Biochemist: The target is the mRNA interferase HigB: MRVIAVSMLRDFWKLHPSAELPLRAWYGEVVNATWTQPADIKAQYPSAGVLKNRRVVFNIKGNDYRLIVAVSYKLQIIYVKFAGTHKDYDAVDADTVDIS

The starting minibinder is: DKELIKEFFDFILDSNLAQVKELFNYLLSVARSANVTKKQVKHLKKVHKAAKIVLKYFKKNPGEVSKEIRDALEKFIKELKKALKVADKVAAHN

Here is the predicted structure of the unmutated complex.
């Protein structure tokens, strides 16, 4: 699948260097994935949360970081909506958040 | 394809201008590739049809997205149409 935008991941790990290797690993798995439904994501990432509006929350580096994406299964794209610490995640509405 | 139309529509509503342009540039780059396949051309023709339906909706409902996003969508539809005419010939030889 295509990740849009990789620069948002890079900007995040500039601020949180311990996120870089986990996010690079996540990115590598996603570019090789062909998920067609939320169950495919849960099979590969059991701790992932399936949200409304084809959003998914991933745990990155255990509970340190949250990554929220929106998925188009037909377009085979994943677009990043939020990356933050556990604390940052608690302060947003995961169903509607976007990186401005 | 109803699901493709819905997902394309949702992407436009759920994205800023930079994200919209990045998807469009990516899809155009696939269409313009010297290695474009018949399967990719078939899929991109479906995307082109879905994009036209979505643009028609936003022209009837002009407050739903910014003018900049509507303009980017309109440009994408025109450029993708041109790219797909060439891509049909390229895919026939790959």

All structures and binding outcomes here are computed predictions, with no affinity measurements behind them.

The first step is p.His43Phe in binder helix 3, where histidine grazes target Lys74. What happens?

Structural biologist: Predicted affinity decreases, so the starting design remains the parent sequence, the one we build on. Phe43 rests against target Lys74 and Leu75, but that added contact doesn't explain the loss.

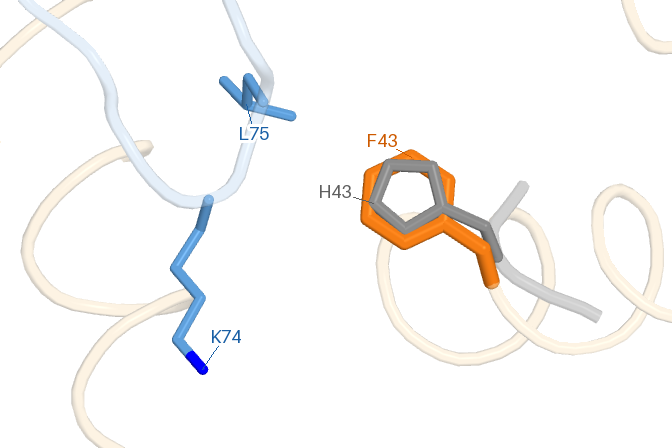
Edit p.His43Phe, with the old side chain gray, the new one orange, and target Lys74 and Leu75 blue. Here and below, any dashes link polar atoms that lie close in one sampled model; a bond that most other predictions lack is treated as absent in the text.

Biochemist: What about p.Gln19Met in helix 2? The glutamine only brushes target Ile4, Met8, Val80, Lys81 and Asp98.

Structural biologist: Predicted affinity increases, and this becomes the parent sequence. Met19 settles against target Ile4 and Tyr79, although binder Asp10 stops packing against target Arg54. A flexible, nonpolar side chain probably suits this hydrophobic patch better than an amide.

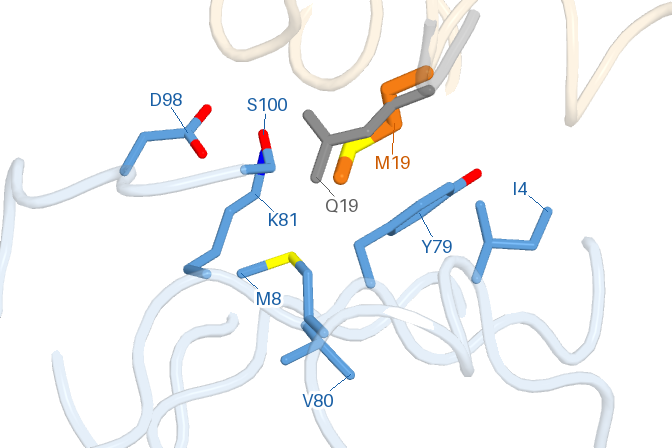
Edit p.Gln19Met, with target Ile4, Met8, Tyr79 and Lys81.

Biochemist: Next is p.Glu3Leu/p.Leu4Met/p.Asp14Met/p.Leu23Tyr. In helix 1, Glu3 pairs with target Arg54 and touches Lys74, Leu4 meets target Lys74 and Leu75, and Asp14 forms salt bridges with target Arg55 and Lys81. In helix 2, Leu23 contacts target Ile4 and Ile77.

Structural biologist: Predicted affinity decreases sharply, with no reliable binding arrangement. Lost salt bridges or crowding by tyrosine could contribute, but the edits can't be separated.

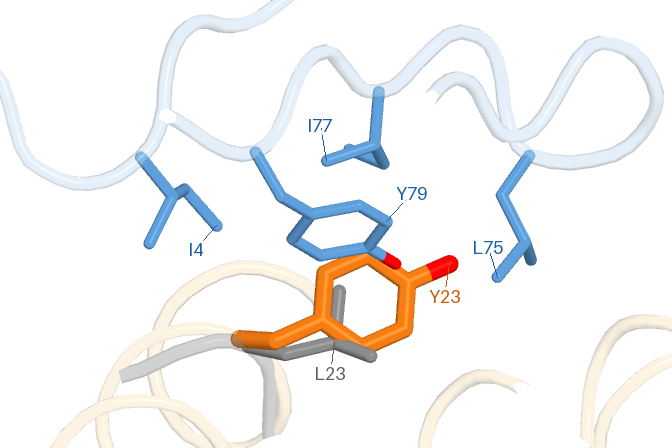
Edit p.Leu23Tyr overlaid on the earlier pose, with target Ile4, Leu75, Ile77 and Tyr79.

Biochemist: And p.Leu4Asp/p.Met19Val? Binder Leu4 lies against target Lys74 and Leu75, and Met19 against target Ile4 and Tyr79.

Structural biologist: There is a large decrease in predicted affinity, and the binder's placement becomes uncertain. Aspartate puts charge beside a target leucine, while valine has less reach than methionine; either might be responsible.

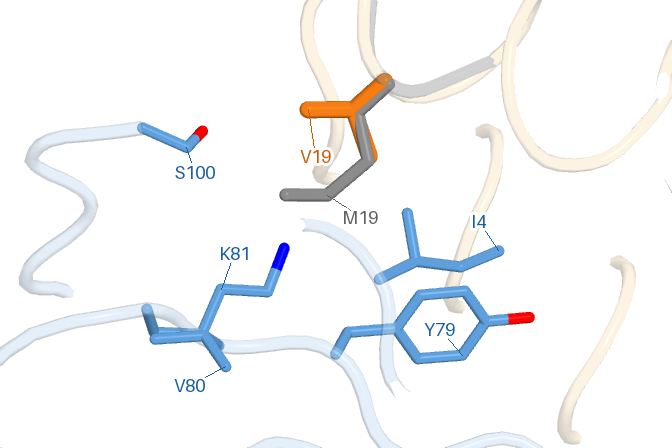
Edit p.Met19Val overlaid on the earlier pose, with target Ile4, Tyr79 and Val80.

Biochemist: How does p.Met19Trp fare at that same contact with target Ile4 and Tyr79?

Structural biologist: Predicted affinity decreases greatly. Trp19 instead meets target Ala5, Met8 and Ile99 and hydrogen-bonds to Ser7. Binder Glu7 gains contact with target Tyr79, and Phe11 with target Ile4, while binder Glu3 and Leu4 lose their packing against target Lys74. The bulky ring seems to shift the whole binder.

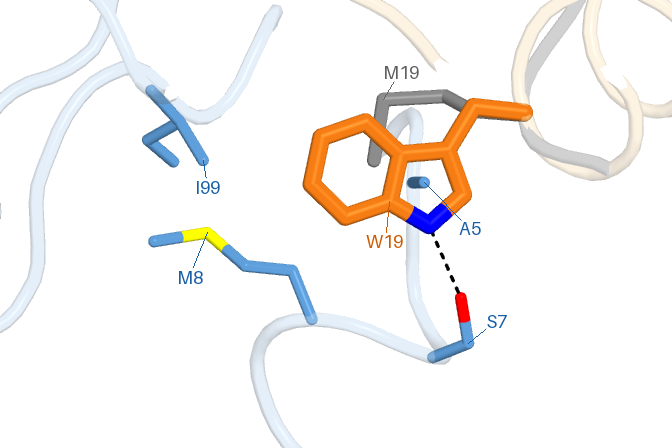
Edit p.Met19Trp, with the old binder overlaid on the new pose beside target Ala5, Ser7, Met8 and Ile99.

Biochemist: Consider p.Glu7Asn in helix 1. Glu7 lies against target Arg54, Ser72 and Lys74, hydrogen-bonding to Ser72 and the backbone of Tyr73 and Lys74.

Structural biologist: This edit alone decreases predicted affinity steeply, leaving no trustworthy pose. Asparagine is shorter and neutral, so it probably cannot reproduce the carboxylate's hydrogen bonds in these positively charged surroundings.

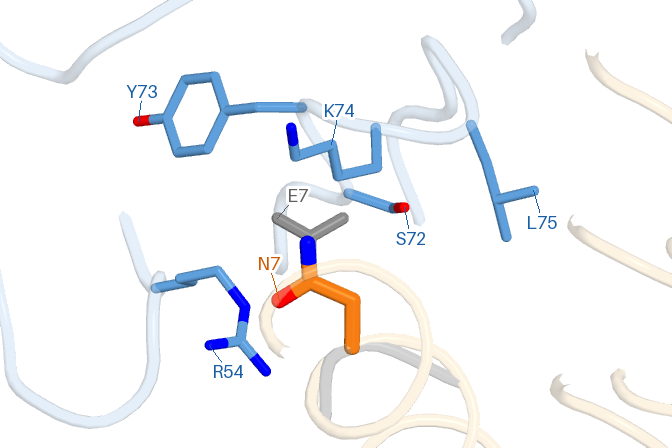
Edit p.Glu7Asn overlaid on the earlier pose, with target Arg54, Ser72, Tyr73 and Lys74.

Biochemist: What does p.Ser15Gln do? This loop serine makes only glancing contact with target Lys81.

Structural biologist: Predicted affinity decreases markedly, and the complex is poorly defined. That faint contact doesn't explain it; perhaps the loop needs a small residue.

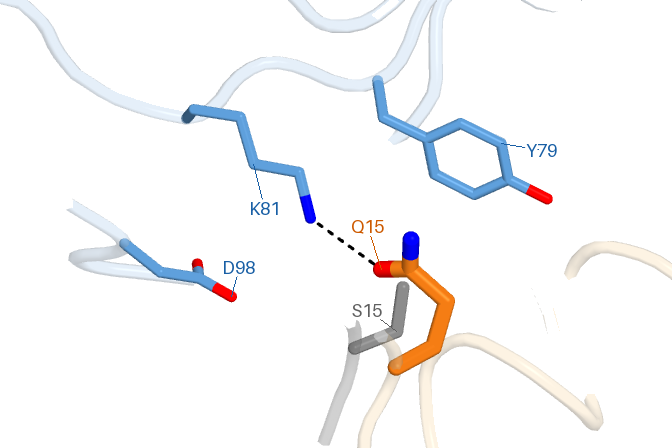
Edit p.Ser15Gln, with target Tyr79, Lys81 and Asp98.

Biochemist: Then comes p.Glu7Tyr/p.Phe11Trp/p.Asp14Tyr/p.Tyr26Trp. Glu7 bonds to target Ser72 through Lys74, Phe11 touches target Tyr79, Asp14 pairs with target Arg55 and Lys81, and Tyr26 meets target Arg2 and Ile77.

Structural biologist: The decrease in predicted affinity is large, and no dependable pose emerges. Losing Glu7 may be enough, given the asparagine result, though the other large rings could also crowd the interface.

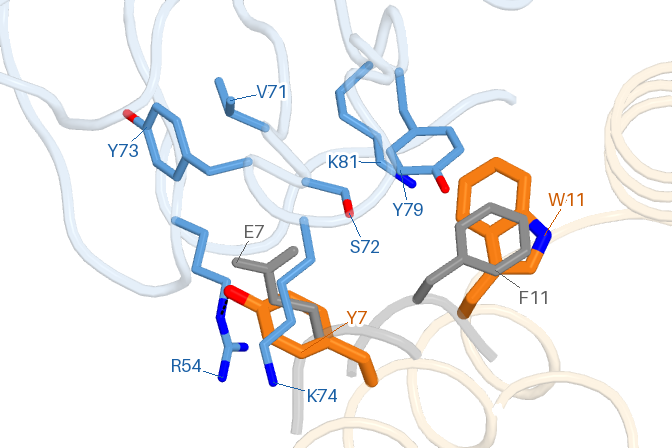
Edits p.Glu7Tyr/p.Phe11Trp, with target Arg54, Ser72, Lys74 and Tyr79.

Biochemist: And p.Glu22Ile, where the helix 2 glutamate leans on target Ile4 and Ala5?

Structural biologist: Predicted affinity decreases strongly, with the docking unresolved. Those nonpolar neighbours offer no obvious explanation. Isoleucine's branching near the backbone may fit poorly, or the charge may matter.

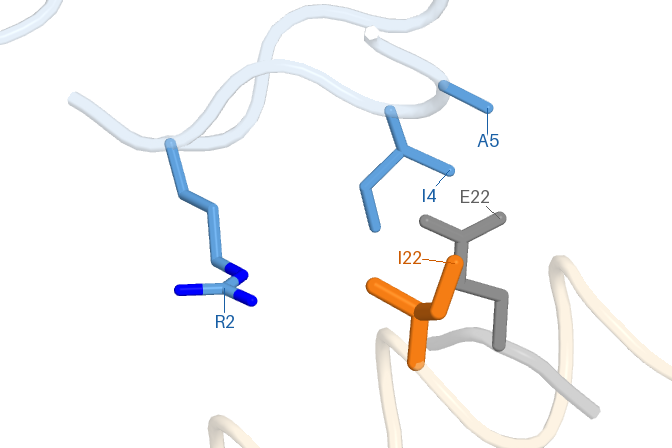
Edit p.Glu22Ile, with target Arg2, Ile4 and Ala5.

Biochemist: The next step is p.Glu3Gln/p.Asn16Ser/p.Leu23Ala/p.His43Phe. Glu3 pairs with target Arg54 and touches Lys74, loop residue Asn16 hydrogen-bonds to target Ser100, Leu23 contacts target Ile4 and Ile77, and His43 now bonds to target Lys74's backbone.

Structural biologist: Together they increase predicted affinity, and all enter the parent sequence. Gln3 loses the salt bridge but still touches target Lys74, Ser16 keeps the bond to target Ser100, Ala23 just skims target Ile4 and Tyr79, and Phe43 covers target Lys74 and Leu75. Phe43 alone is unfavorable in the starting design, so either its context matters or the other edits outweigh it.

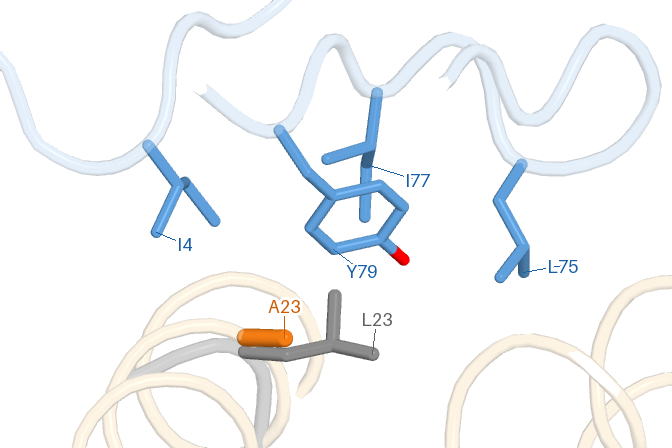
Edit p.Leu23Ala, with target Ile4, Leu75, Ile77 and Tyr79.

Biochemist: What of p.Glu22Trp/p.Leu27Phe/p.Phe43Tyr/p.Val47Ala? Glu22 meets target Ile4 and Ala5, while Leu27, Phe43 and Val47 gather around target Leu75, with Phe43 also reaching target Lys74.

Structural biologist: Predicted affinity decreases substantially, and the binder cannot be placed reliably. The fit around target Leu75 may be spoiled, though replacing Glu22 is already costly with isoleucine.

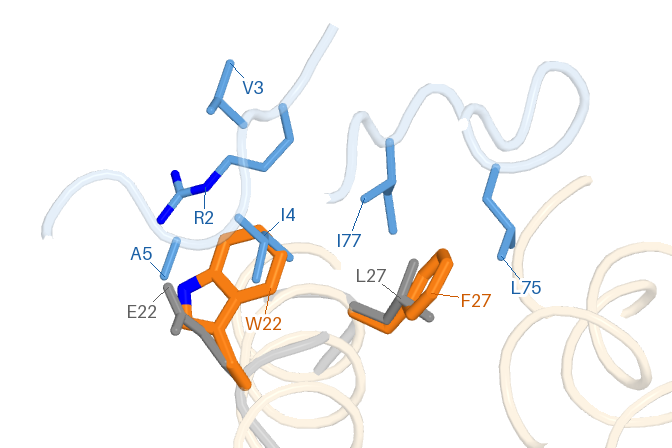
Edits p.Glu22Trp/p.Leu27Phe overlaid on the earlier pose, with target Ile4, Ala5, Leu75 and Ile77.

Biochemist: How about p.Asp88Glu, at a helix 4 position without lasting target contact?

Structural biologist: Predicted affinity is essentially unchanged, and the parent sequence keeps Asp88. Glutamate likewise makes no persistent contact and preserves the charge, which probably explains it.

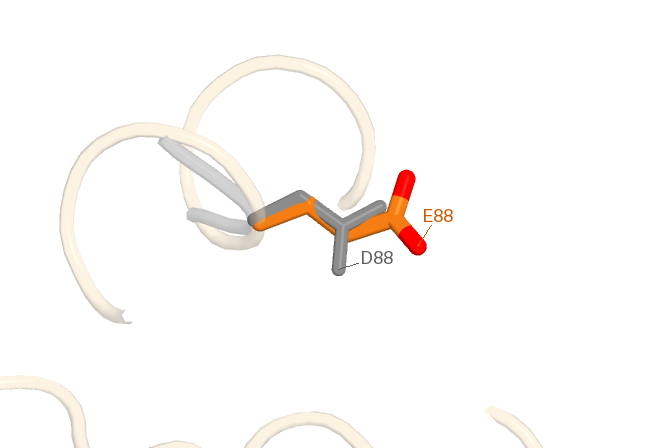
Edit p.Asp88Glu, with no target residue near enough to draw.

Biochemist: And p.Ala23Phe/p.Ala34Lys/p.Ala72Glu/p.Leu80Phe? Ala23 skims target Ile4 and Tyr79; the others, in a loop and helix 4, don't consistently reach the target.

Structural biologist: A large decrease in predicted affinity follows. Phe23 presses against target Ile4, Leu75 and Ile77, while binder Phe43 loses its packing with target Lys74. The ring may act as a wedge, though the other edits, still off the interface, could disturb the fold.

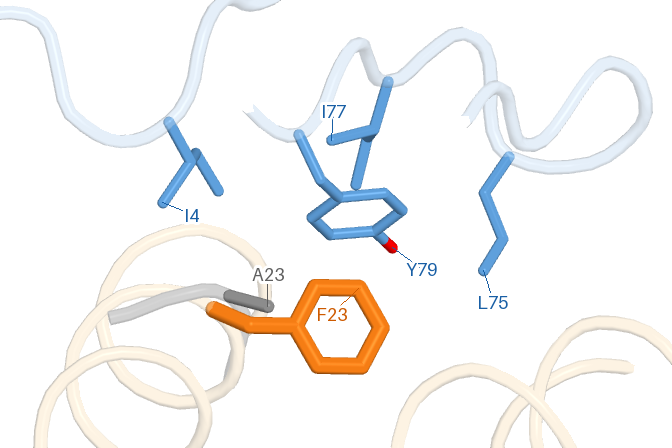
Edit p.Ala23Phe, with target Ile4, Leu75, Ile77 and Tyr79.

Biochemist: Now take p.Gln3Glu/p.Lys6Glu/p.Glu7Thr/p.Tyr26Trp. Gln3 touches target Lys74, Lys6 sits near the similarly charged target Arg54, Glu7 bonds to target Ser72 through Lys74, and Tyr26 meets target Arg2 and Ile77.

Structural biologist: Predicted affinity decreases sharply, without a convincing pose. Any relief of repulsion at position 6 is plausibly outweighed by losing Glu7's hydrogen bonds, although this step isolates neither effect.

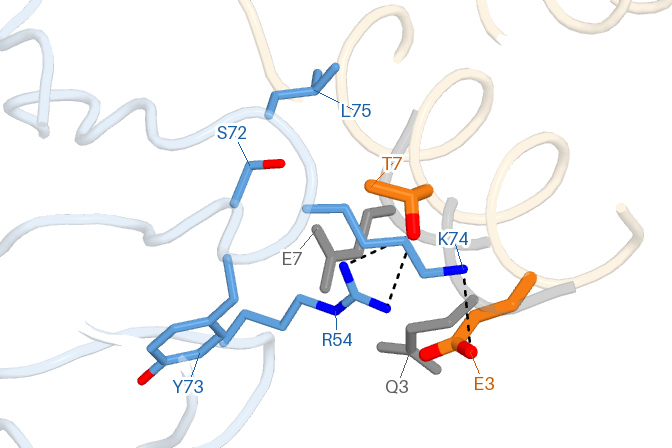
Edits p.Gln3Glu/p.Glu7Thr, with target Arg54, Ser72, Tyr73 and Lys74.

Biochemist: What happens with p.Phe11Leu/p.Ile77Val? Phe11 in helix 1 rests on target Tyr79, and the binder's own Ile77, in helix 4, has no stable target contact.

Structural biologist: Predicted affinity increases, so both join the parent sequence. Leu11 still meets target Tyr79, and Val77 stays off the interface. Leucine may fit more comfortably, but the contacts don't reveal which edit helps.

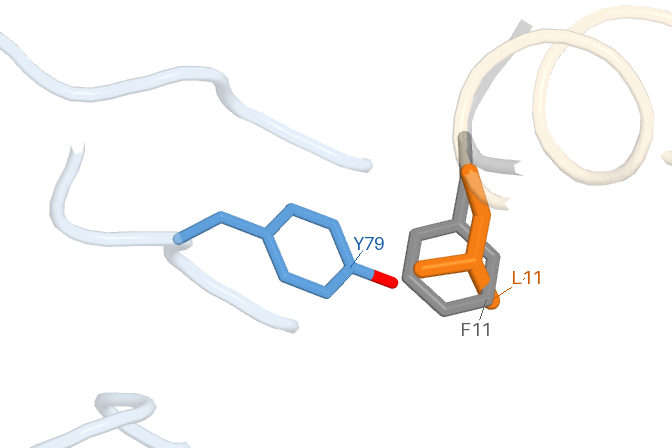
Edit p.Phe11Leu, with target Tyr79.

Biochemist: Then p.Leu11Phe/p.Met19Glu/p.Tyr26Phe/p.Thr37Asn? Leu11 touches target Tyr79, Met19 target Ile4 and Tyr79, and Tyr26 target Arg2 and Ile77. Loop residue Thr37 has no regular target partner.

Structural biologist: This combination greatly decreases predicted affinity and leaves the pose in doubt. Placing Glu19's charge on the hydrophobic patch is a likely cause, though the other edits may contribute.

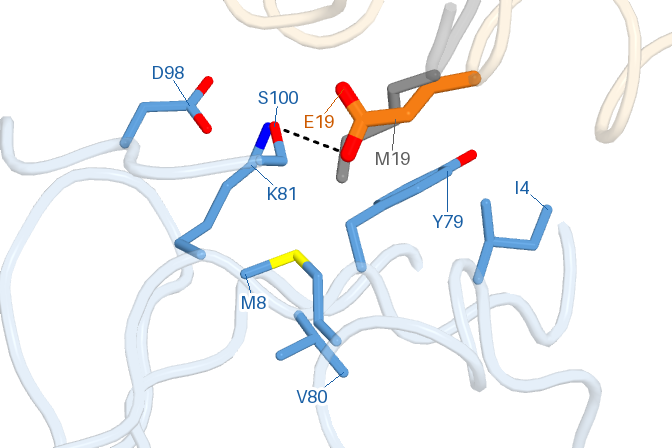
Edit p.Met19Glu, with target Ile4, Met8, Tyr79 and Lys81.

Biochemist: What about p.Ala23Glu, where alanine lightly contacts target Ile4 and Tyr79?

Structural biologist: Predicted affinity decreases steeply, and no clear binding mode remains. A longer, charged side chain probably pays heavily for shedding water against this nonpolar surface.

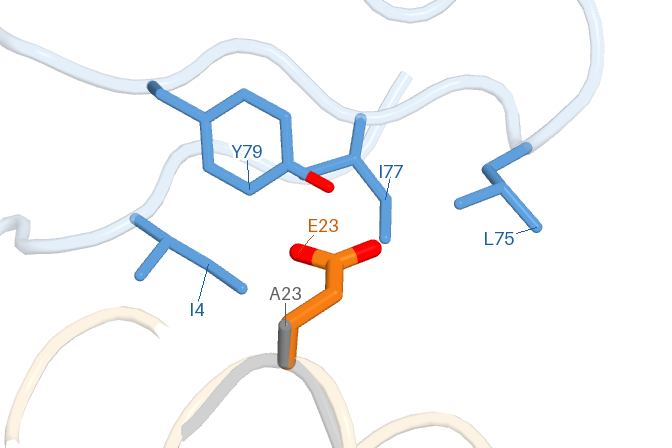
Edit p.Ala23Glu overlaid on the earlier pose, with target Ile4, Leu75, Ile77 and Tyr79.

Biochemist: And p.Asp14Leu? In the parent sequence, Asp14 hydrogen-bonds through its backbone to target Lys81.

Structural biologist: Predicted affinity decreases, so Asp14 stays. Leu14 keeps that bond, binder Phe8 gains contact with target Leu75, and binder Ser16's backbone bonds to target Asp98. These contacts don't account for the loss; negative charge near target Lys81 may be useful.

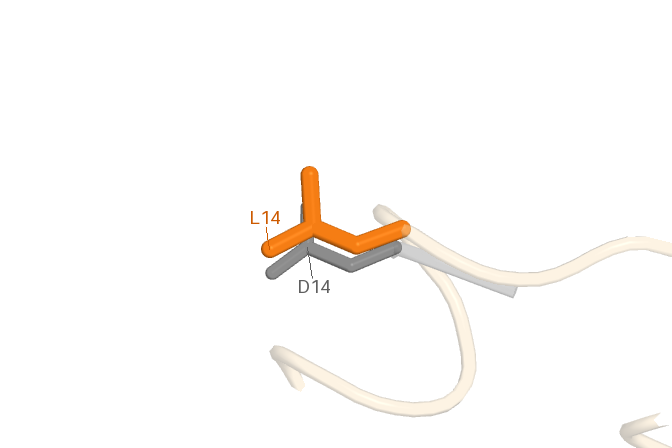
Edit p.Asp14Leu, with no target residue close enough to show.

Biochemist: Which design comes out best overall?

Structural biologist: The one carrying p.Glu3Gln/p.Phe11Leu/p.Asn16Ser/p.Gln19Met/p.Leu23Ala/p.His43Phe/p.Ile77Val. Its predicted affinity increases greatly over the start, and its interface is modelled with confidence.

Its sequence is: DKQLIKEFFDLILDSSLAMVKEAFNYLLSVARSANVTKKQVKFLKKVHKAAKIVLKYFKKNPGEVSKEIRDALEKFVKELKKALKVADKVAAHN

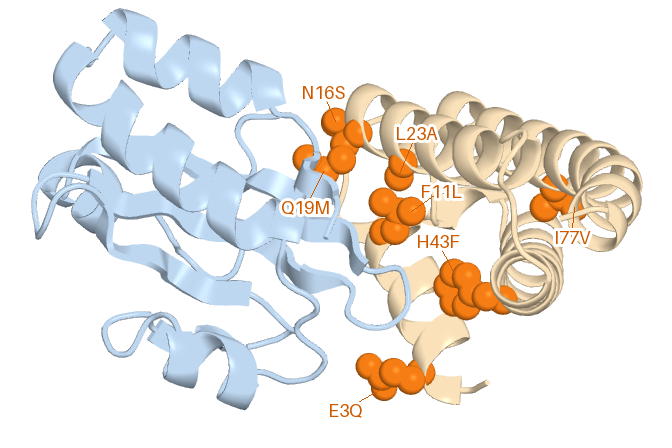
The final complex, with the target pale blue, the binder pale orange, and side chains that differ from the start as orange spheres.

Biochemist: So what does this target want from a binder?

Structural biologist: The predictions favor glutamate at binder position 7, hydrogen-bonding to target Ser72 and the adjoining backbone, and flexible, nonpolar methionine at 19, against target Ile4 and Tyr79. Single edits also support keeping the binder's acidic Asp14 and Glu22 and its small Ser15 and Ala23.

With support only from combined edits, they favor hydrophobic Leu4, Leu27, Phe43 and Val47 around target Leu75, Leu11 against target Tyr79, and Tyr26 against target Arg2 and Ile77.

They disfavor shortening and neutralizing binder Glu7, a bulky ring at 19 and possibly 23, and negative charge at 23 and probably 19. Added hydrophobic contact alone is no guarantee of higher predicted affinity.